Target, the spliceosomal protein DIB1 from Saccharomycetales: MGSVFLPHLRTGWHVDQAILSEDDRLVIVRFGREEEKDCMIIDEVLFQISEKIKNFAVIYLCNIDRVPDFNTMYELDNPGEPFTIMFFYRNKHMMCDFGTGNNNKLNFMISDKQELIDIIETIYRGAKKGKGLVISPTDYSTVRKLR

Starting antibody Fv: VH: EVKLHQSGAELVNPGASVKISCKAPGYIIRFYAMEWVKQRPGHGLEWIGEIKPGLGKFNYNEKFKDKATFTADTSSNTAYMQLSSLTSDDSAVYYCAKSAVLYWGQGTTVTVSS VL: DIELTQSPSSMYASLGERVTITCKASQDIGKYLNWFQQKPGKSPKTLIYHASRLKDGVPSRFSGSGSGQDYSLIISSLEFEDMGIYYCLQNYDKPWTFGGGTKLELK

Computed backbone of the complex, before any changes:
């Protein structure tokens, strides 16, 4: 079960250190509650792709009840929001235009492994070129908009 | 333990401006929202607003939108609040707070001479 | 704006007493209610966040409860160092708003 096997960041300080830890890989942080069904599902997808992306990305989990430090910053824990996935490169927050109106986070379900890999690769390639915002390879404008 | 460090007390003339700084040593300000709060007797505590430096976002309490201006300098890891056109009503203790309000600065007393 | 009404505005209590302070919101705030203590001349110190979660380093005699519009801070056995002013704060919706405070004094 991905929520058990992926590394957990246990404090705000550990989140900071994880974001700072990588010179040339994307740092992916999933904020959420692993007790919730949709969060467990996305964590399994993240776990199953983790080996395939290890050369350019690393994945961390952060429980928003135990680590509330970022809830205001990233507008976490919105009603109906299953989780929030964020992307960082060399301590910069990477944005992605999913067509949802929120470029700061991925907060909707993706159950297809290759679809998620394609997004991560697109963000990574943009980050390597010095971009702060990329366009998602798939349009999610039909997804219910959240904060 | 997170400790927020604010700039020192200010004694200023009416009509002047003041700029209060707030630092969070050991933490990168770009990753956090910084809240600003006013406290004075008879008016309790009032949320002035917040800055999210890493997202380029600001939220001002409407009551303070013409009084306060938030900035941040990520290279010096410092958040700032400037108060303009000072009057005696602006005499108060001003706090910064981080991670919503889990961590508070020590406060900055601003005294506007009458 | 969401109004928070604290009760009582002040109180006297003896060492070892159970103390309860209440905070009533003008609408459902989904447990986005925080409690902090302030001693004279000192900065605020957060005790409880998200209605019931004890901040690390805060003594276990402090607890919080509530949901919807009604929230309470409880000190199970009052100690001398607990004297001061207690405030609630909602961070459910902006502008964030504070209760009027409860001054707790030794009887």
């Amino acid at each position: 079960m991905g929520s058990v096997f992926l590394p957990h960041l246990r404090t705000g300080w550990h989140v900071d250190q994880a974001i700072l830890s990588e010179d040339d890989r994307l740092v992916i942080v999933r904020f959420g509650r692993e007790e919730e069904k949709d969060c467990m599902i996305i964590d399994e997808v993240l776990f199953q792709i983790s080996e395939k992306i290890k050369n350019f990305a690393v994945i961390y989990l952060c429980n928003i009840d135990r680590v509330p430090d970022f809830n205001t910053m990233y507008e976490l824990d919105n009603p109906g929001e299953p989780f929030t996935i964020m992307f960082f490169y060399r301590n910069k927050h990477m944005m992605c235009d999913f067509g949802t109106g929120n470029n700061n986070k991925l907060n909707f379900m993706i159950s297809d492994k290759q679809e998620l890999i394609d997004i991560i690769e697109t963000i990574y390639r943009g980050a390597k070129k010095g971009k702060g915002l990329v366009i998602s390879p798939t349009d999610y404008s039909t997804v219910r908009k959240l904060r | 333990e997170v400790k927020l460090h604010q700039s020192g007390a200010e004694l200023v003339n009416p009509g002047a401006s003041v700029k209060i700084s707030c630092k969070a040593p050991g933490y990168i300000i770009r990753f956090y929202a910084m809240e600003w709060v006013k406290q004075r007797p008879g008016h309790g505590l009032e949320w002035i607003g917040e800055i999210k430096p890493g997202l380029g976002k600001f939220n001002y309490n409407e009551k303070f939108k013409d009084k306060a201006t938030f900035t941040a300098d990520t290279s010096s890891n410092t958040a700032y609040m400037q108060l303009s056109s000072l009057t005696s009503d602006d005499s108060a203790v001003y706090y910064c707070a981080k991670s919503a309000v889990l961590y508070w600065g020590q406060g900055t007393t601003v005294t506007v001479s009458s | 704006d969401i109004e928070l009404t604290q009760s009582p505005s002040s109180m006297y209590a003896s060492l070892g007493e159970r103390v309860t302070i209440t905070c009533k919101a003008s609408q459902d705030i989904g447990k986005y209610l925080n409690w902090f203590q302030q001693k004279p001349g000192k900065s605020p110190k957060t005790l409880i966040y998200h209605a019931s979660r004890l901040k690390d380093g805060v003594p276990s005699r402090f607890s919080g409860s509530g949901s919807g519009q009604d929230y309470s801070l409880i000190i199970s056995s009052l100690e001398f160092e607990d004297m001061g002013i207690y405030y609630c704060l909602q961070n459910y919706d902006k502008p964030w708003t504070f209760g009027g405070g409860t001054k707790l004094e030794l009887k």

The DIB1 site included helical stretches at Gly12–Leu20 and Pro68–Thr72, with loop residues such as Asp65, Met73, Glu75, Asp77 and Asn91. Numbering is sequential along each chain. All structures and changes in binding were computed predictions, and none was measured.

## Variant 1

Heavy-chain p.Tyr32Leu was predicted to diminish binding greatly. The CDR-H1 tyrosine had hydrogen-bonded to the target's Asp16 and Gly12 backbone while resting against its Phe70. Leucine cannot form these bonds, but no reliable pose emerged to confirm that explanation. The starting Fv remained the working design.

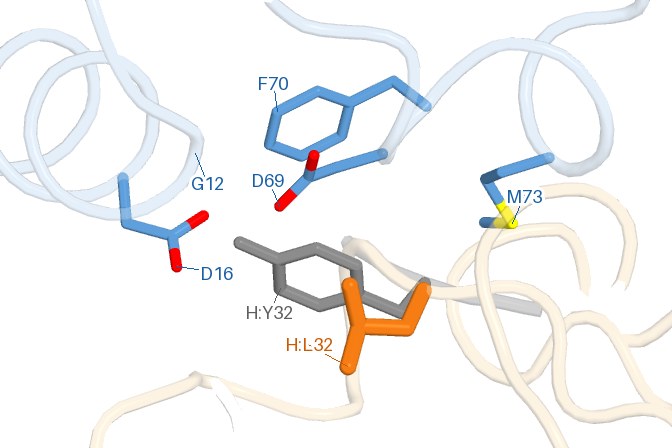
Heavy-chain p.Tyr32Leu, with the old side chain gray, the new one orange, and target residues including Asp16 and Phe70 blue. Dashes in these pictures mark polar contacts in a single prediction; some don't hold up in repeat predictions, and the text doesn't count them.

## Variant 2

With light-chain p.Gly30Arg and p.Trp96Phe, predicted affinity rose, and both entered the working design. In CDR-L1, where glycine had made no stable contact, arginine formed a salt bridge and a backbone hydrogen bond with target Asp77, despite lying near target Arg33. The smaller CDR-L3 ring loosened its contact with target Thr72. The new charge pair plausibly helped, but neither mutation was tested alone.

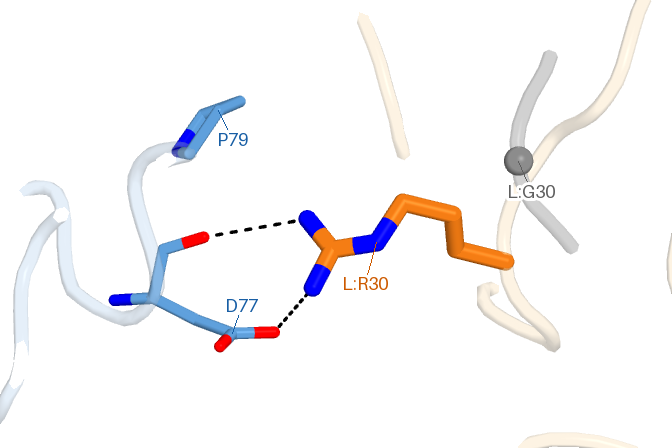
Light-chain p.Gly30Arg with target Asp77 and Pro79.

## Variant 3

Heavy-chain p.Leu102Lys with light-chain p.Phe96Val gave a far poorer predicted binder. The CDR-H3 leucine had only grazed target Pro68 and Asp69. Lysine formed a salt bridge to that aspartate, but heavy-chain Lys98 lost its own, suggesting a mere exchange of partners. Valine also gave up phenylalanine's faint contact with target Thr72.

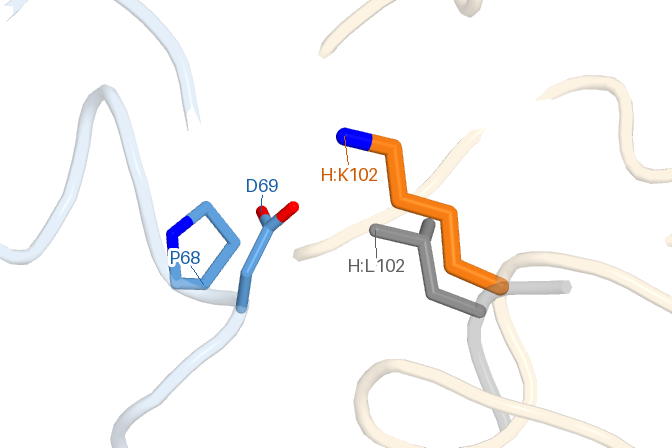
Heavy-chain p.Leu102Lys with target Pro68 and Asp69.

## Variant 4

Heavy-chain p.Gly54Thr and p.Leu55Gly, in CDR-H2, were together markedly inferior by the score. Position 54 stayed marginal to target Met73, while position 55 lost its packing against that methionine. Lost hydrophobic contact or altered loop geometry could have been responsible.

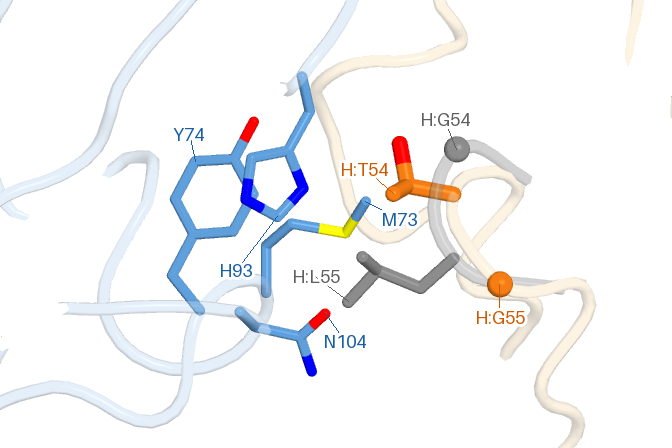
Heavy-chain p.Gly54Thr and p.Leu55Gly with target Met73, Tyr74 and His93.

## Variant 5

Heavy-chain p.Arg30Leu lowered predicted affinity. The CDR-H1 arginine had hydrogen-bonded to both the backbone and side chain of target Asn91, whereas leucine merely brushed target Met73. The salt bridge from heavy-chain Lys52 to target Glu75 also disappeared. Losing these polar contacts probably accounted for the decline.

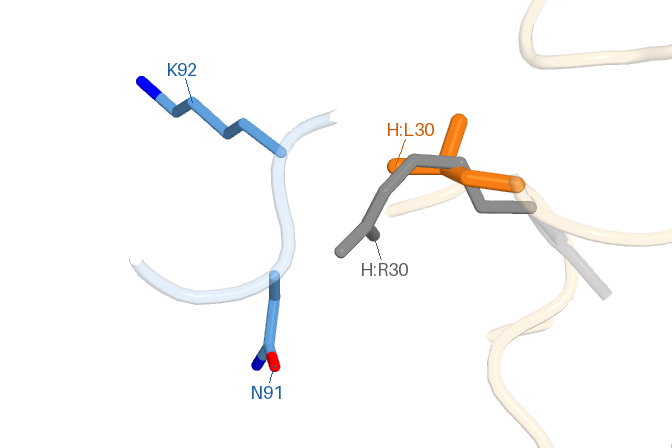
Heavy-chain p.Arg30Leu with target Asn91 and Lys92.

## Variant 6

Heavy-chain p.Arg30Gln was predicted to diminish binding. Although polar, glutamine only skimmed target Met73, Tyr74 and Asn91, perhaps lacking the reach to reproduce arginine's hydrogen bonds. Heavy-chain Lys52 and Lys98 also lost their salt bridges.

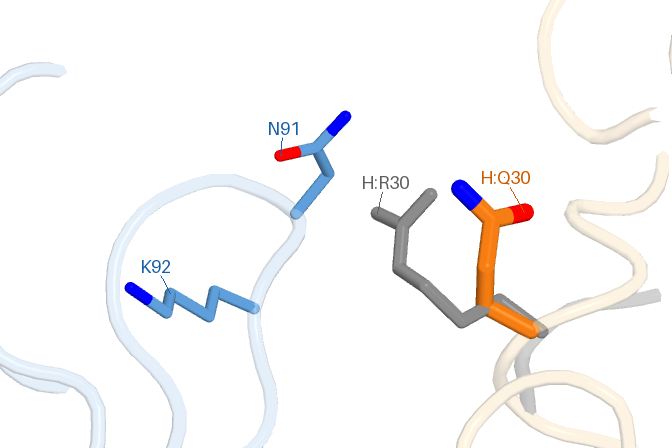
Heavy-chain p.Arg30Gln with target Asn91 and Lys92.

## Variant 7

After heavy-chain p.Ala33Pro, predicted affinity fell steeply. Both residues lay against target Met73, so the direct contact did not explain the result. Proline may have reshaped CDR-H1, which gained contacts with target Trp13 and Asp16, while heavy-chain Lys52 lost its salt bridge to target Glu75.

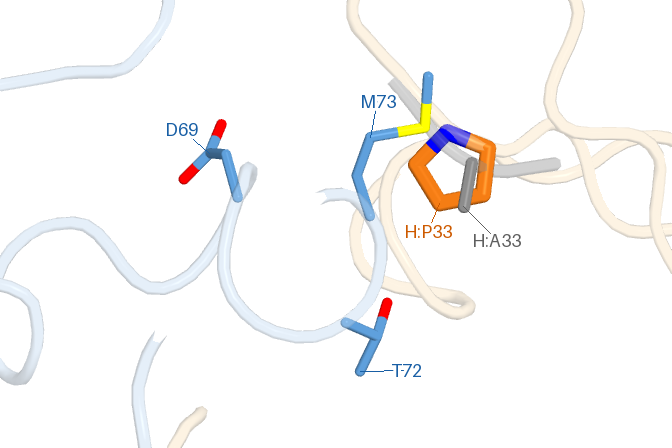
Heavy-chain p.Ala33Pro with target Asp69, Thr72 and Met73.

## Variant 8

Combining heavy-chain p.Arg30Leu with light-chain p.Arg30Tyr produced a much poorer predicted binder. Leucine forfeited the hydrogen bonds to target Asn91, and tyrosine replaced none of arginine's bonds to target Asp77. The decline exceeded that for the leucine alone, suggesting that the light-chain arginine contributed.

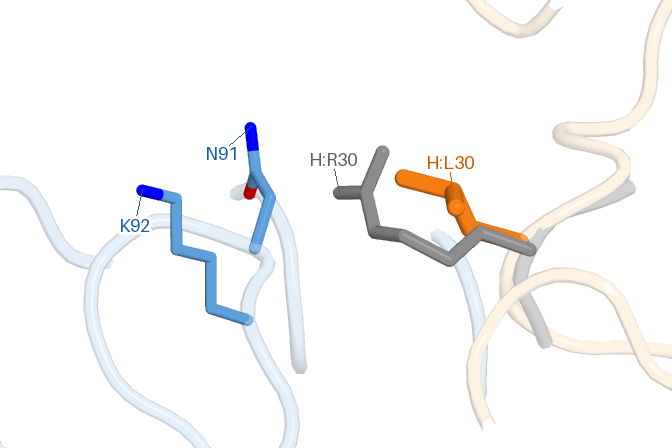
Heavy-chain p.Arg30Leu with target Asn91 and Lys92.

## Variant 9

Heavy-chain p.Ser99Asp was far inferior by the score. The CDR-H3 serine had sat against target Asp69 and hydrogen-bonded to its backbone. Aspartate instead put a negative charge beside that acid, probably causing repulsion. Light-chain Tyr49 and His50 also lost hydrogen bonds to the target.

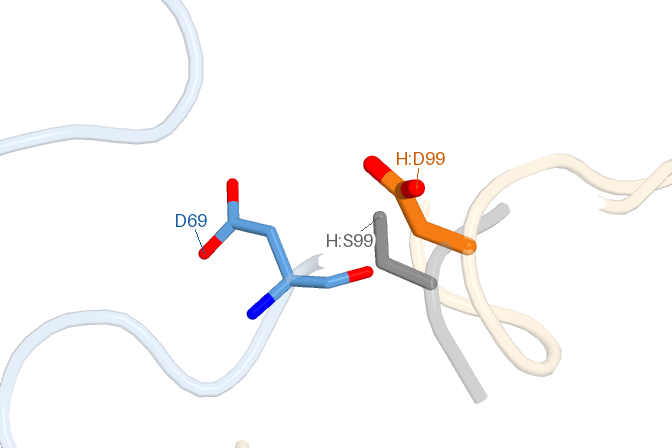
Heavy-chain p.Ser99Asp with target Asp69.

## Variant 10

Heavy-chain p.Tyr32His was predicted to boost binding and joined the working design. Histidine gave up contacts with target Gly12 and Asp69 but kept the hydrogen bond to target Asp16 and the packing against target Phe70. Heavy-chain Ile28 and Phe31 gained contacts with the same Asp16, including a hydrogen bond from the isoleucine's backbone. The smaller ring may have let CDR-H1 settle closer to the helix.

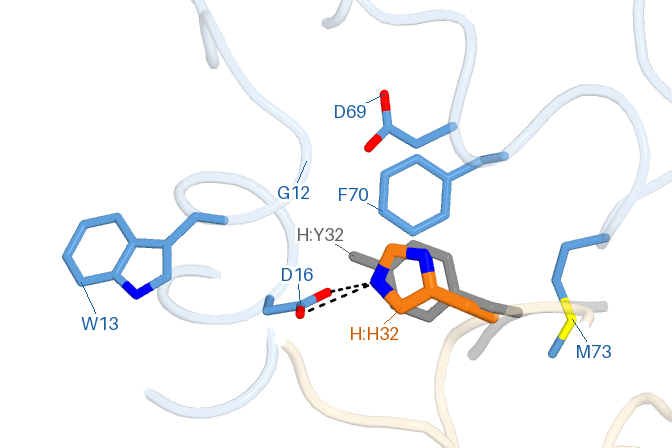
Heavy-chain p.Tyr32His with target residues including Gly12, Asp16 and Phe70.

## Variant 11

With light-chain p.Arg30Met and p.Tyr49His, predicted affinity fell. Methionine lost arginine's bonds to target Asp77 and its contact with target Pro79. At framework position 49, histidine still rested on target Pro68, as tyrosine had. The missing arginine seemed the likelier cause, although the mutations were not separated.

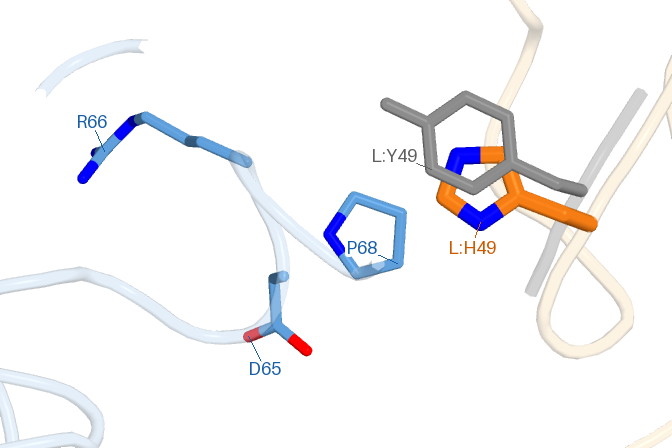
Light-chain p.Tyr49His with target Asp65, Arg66 and Pro68.

## Variant 12

Heavy-chain p.Glu35Thr with light-chain p.Tyr49Phe left predicted affinity essentially unchanged, and neither was kept. The CDR-H1 mutation removed a marginal contact with target Thr72, while phenylalanine preserved packing against target Pro68. Light-chain Arg30 lost its bonds to target Asp77, possibly offset by gains that included CDR-H3 contacts with target Pro68 and Asp69.

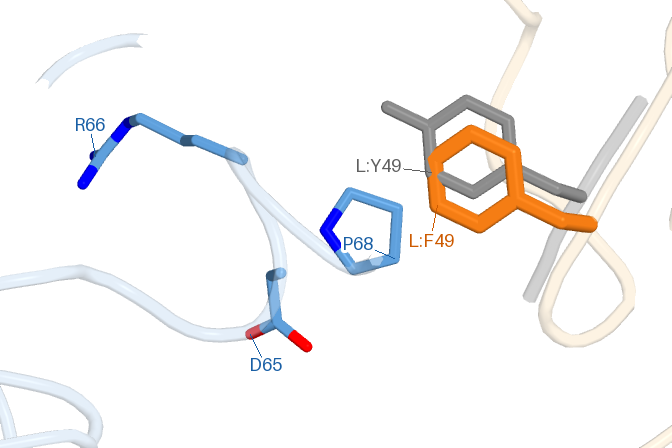
Light-chain p.Tyr49Phe with target Asp65, Arg66 and Pro68.

## Variant 13

Heavy-chain p.Tyr27Phe and p.Ser99Pro together scored about level with the working design and were not retained. Either ring at CDR-H1 position 27 only grazed target Asp16. Proline traded serine's contact with target Asp69 for one with target Thr72, apparently an even exchange.

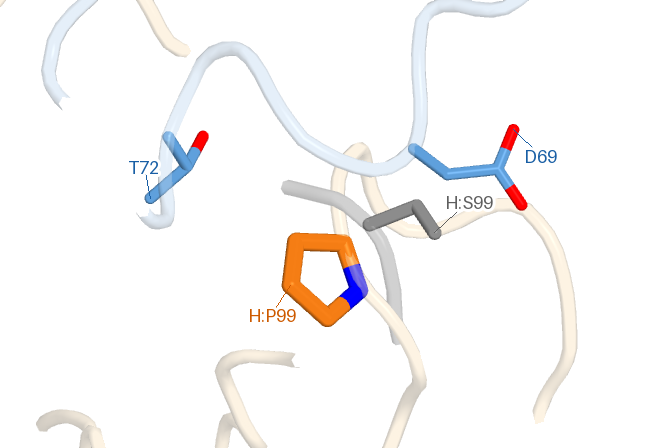
Heavy-chain p.Ser99Pro with target Asp69 and Thr72.

## Variant 14

Heavy-chain p.Ala100Gly yielded a better predicted binder and was carried forward. Removing the CDR-H3 methyl group reduced this position's contact with target Thr72, but heavy-chain Ala33 now met that threonine. Heavy-chain Ser99 regained its hydrogen bond to the target Asp69 backbone, and heavy-chain Leu102 its contact with target Pro68. Extra room or backbone freedom may have improved the neighbours' fit.

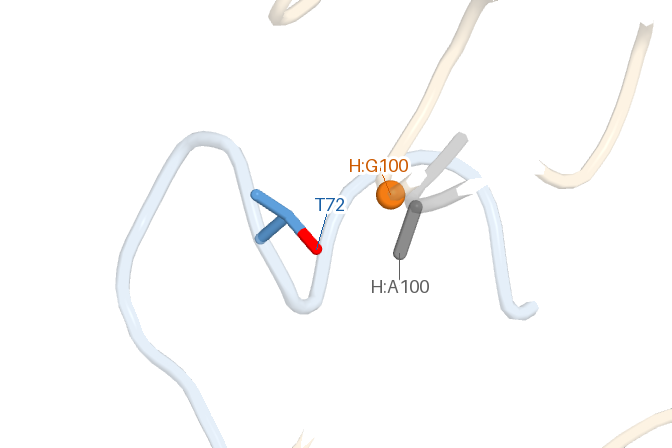
Heavy-chain p.Ala100Gly with target Thr72.

## Variant 15

Heavy-chain p.Phe31Leu made no appreciable difference to predicted binding and was not adopted. The CDR-H1 phenylalanine had lain against target Asp16, Ile19, Leu20 and Asn91. Leucine kept the contacts with target Asp16 and Ile19 and reached target Phe88, suggesting that hydrophobic bulk mattered more than aromaticity.

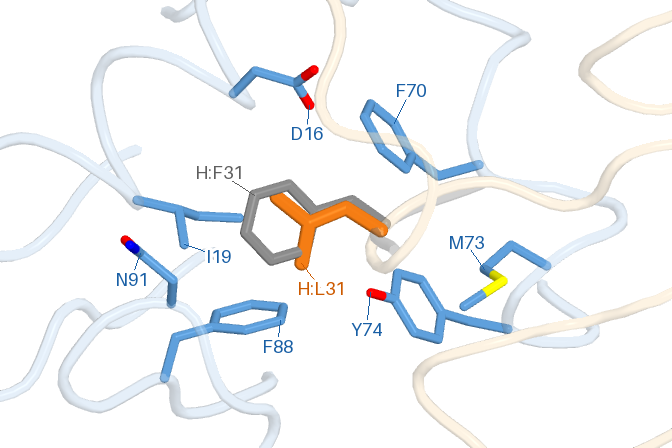
Heavy-chain p.Phe31Leu with target residues including Asp16, Ile19 and Phe88.

## Variant 16

Heavy-chain p.Phe31Asp was predicted to diminish binding severely. The ring's packing vanished, and a carboxylate now lay near target Asp16. Lost hydrophobic contact and charge repulsion probably both contributed.

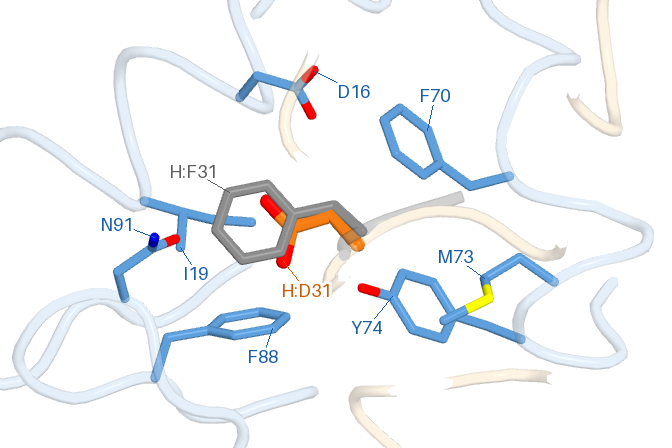
Heavy-chain p.Phe31Asp with target residues including Asp16, Ile19 and Asn91.

## Final design and site preferences

The best design carried heavy-chain p.Tyr32His and p.Ala100Gly with light-chain p.Gly30Arg and p.Trp96Phe. It was a far better predicted binder than the starting Fv, and its interface was modelled with confidence.

Final sequence: VH: EVKLHQSGAELVNPGASVKISCKAPGYIIRFHAMEWVKQRPGHGLEWIGEIKPGLGKFNYNEKFKDKATFTADTSSNTAYMQLSSLTSDDSAVYYCAKSGVLYWGQGTTVTVSS VL: DIELTQSPSSMYASLGERVTITCKASQDIRKYLNWFQQKPGKSPKTLIYHASRLKDGVPSRFSGSGSGQDYSLIISSLEFEDMGIYYCLQNYDKPFTFGGGTKLELK

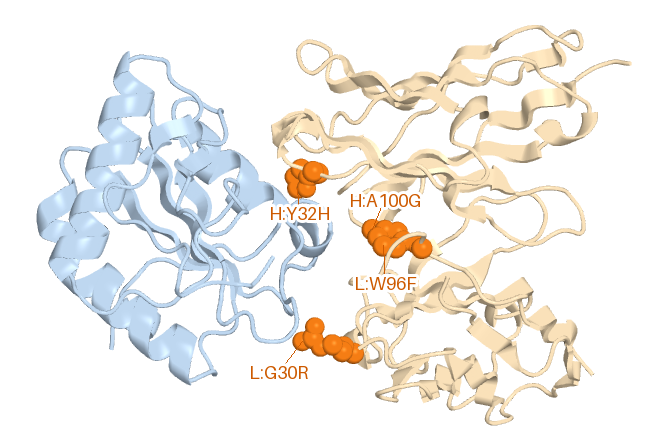
The final complex, with the target pale blue, the binder pale orange and side chains differing from the start as orange spheres.

Around target Asp16 and Ile19, the predictions favored a hydrophobic residue at heavy-chain position 31 and a compact, hydrogen-bonding ring at 32. Along target Pro68–Met73, they favored small heavy-chain residues, Ala33 and Gly100, with packing supplied by heavy-chain Leu55 and Leu102 and by aromatic rings at light-chain positions 49 and 96.

The preferred design met the target's acids with positive charges: light-chain Arg30 at target Asp77, heavy-chain Lys52 and Lys57 at target Glu75, and heavy-chain Lys98 at target Asp69. Arginine was also preferred to leucine or glutamine at heavy-chain position 30, although its bonds to target Asn91 were not evident in the final model.

In the heavy chain, the predictions disfavored aspartate at 31 or 99, both facing target acids, as well as leucine at 32 and proline at 33.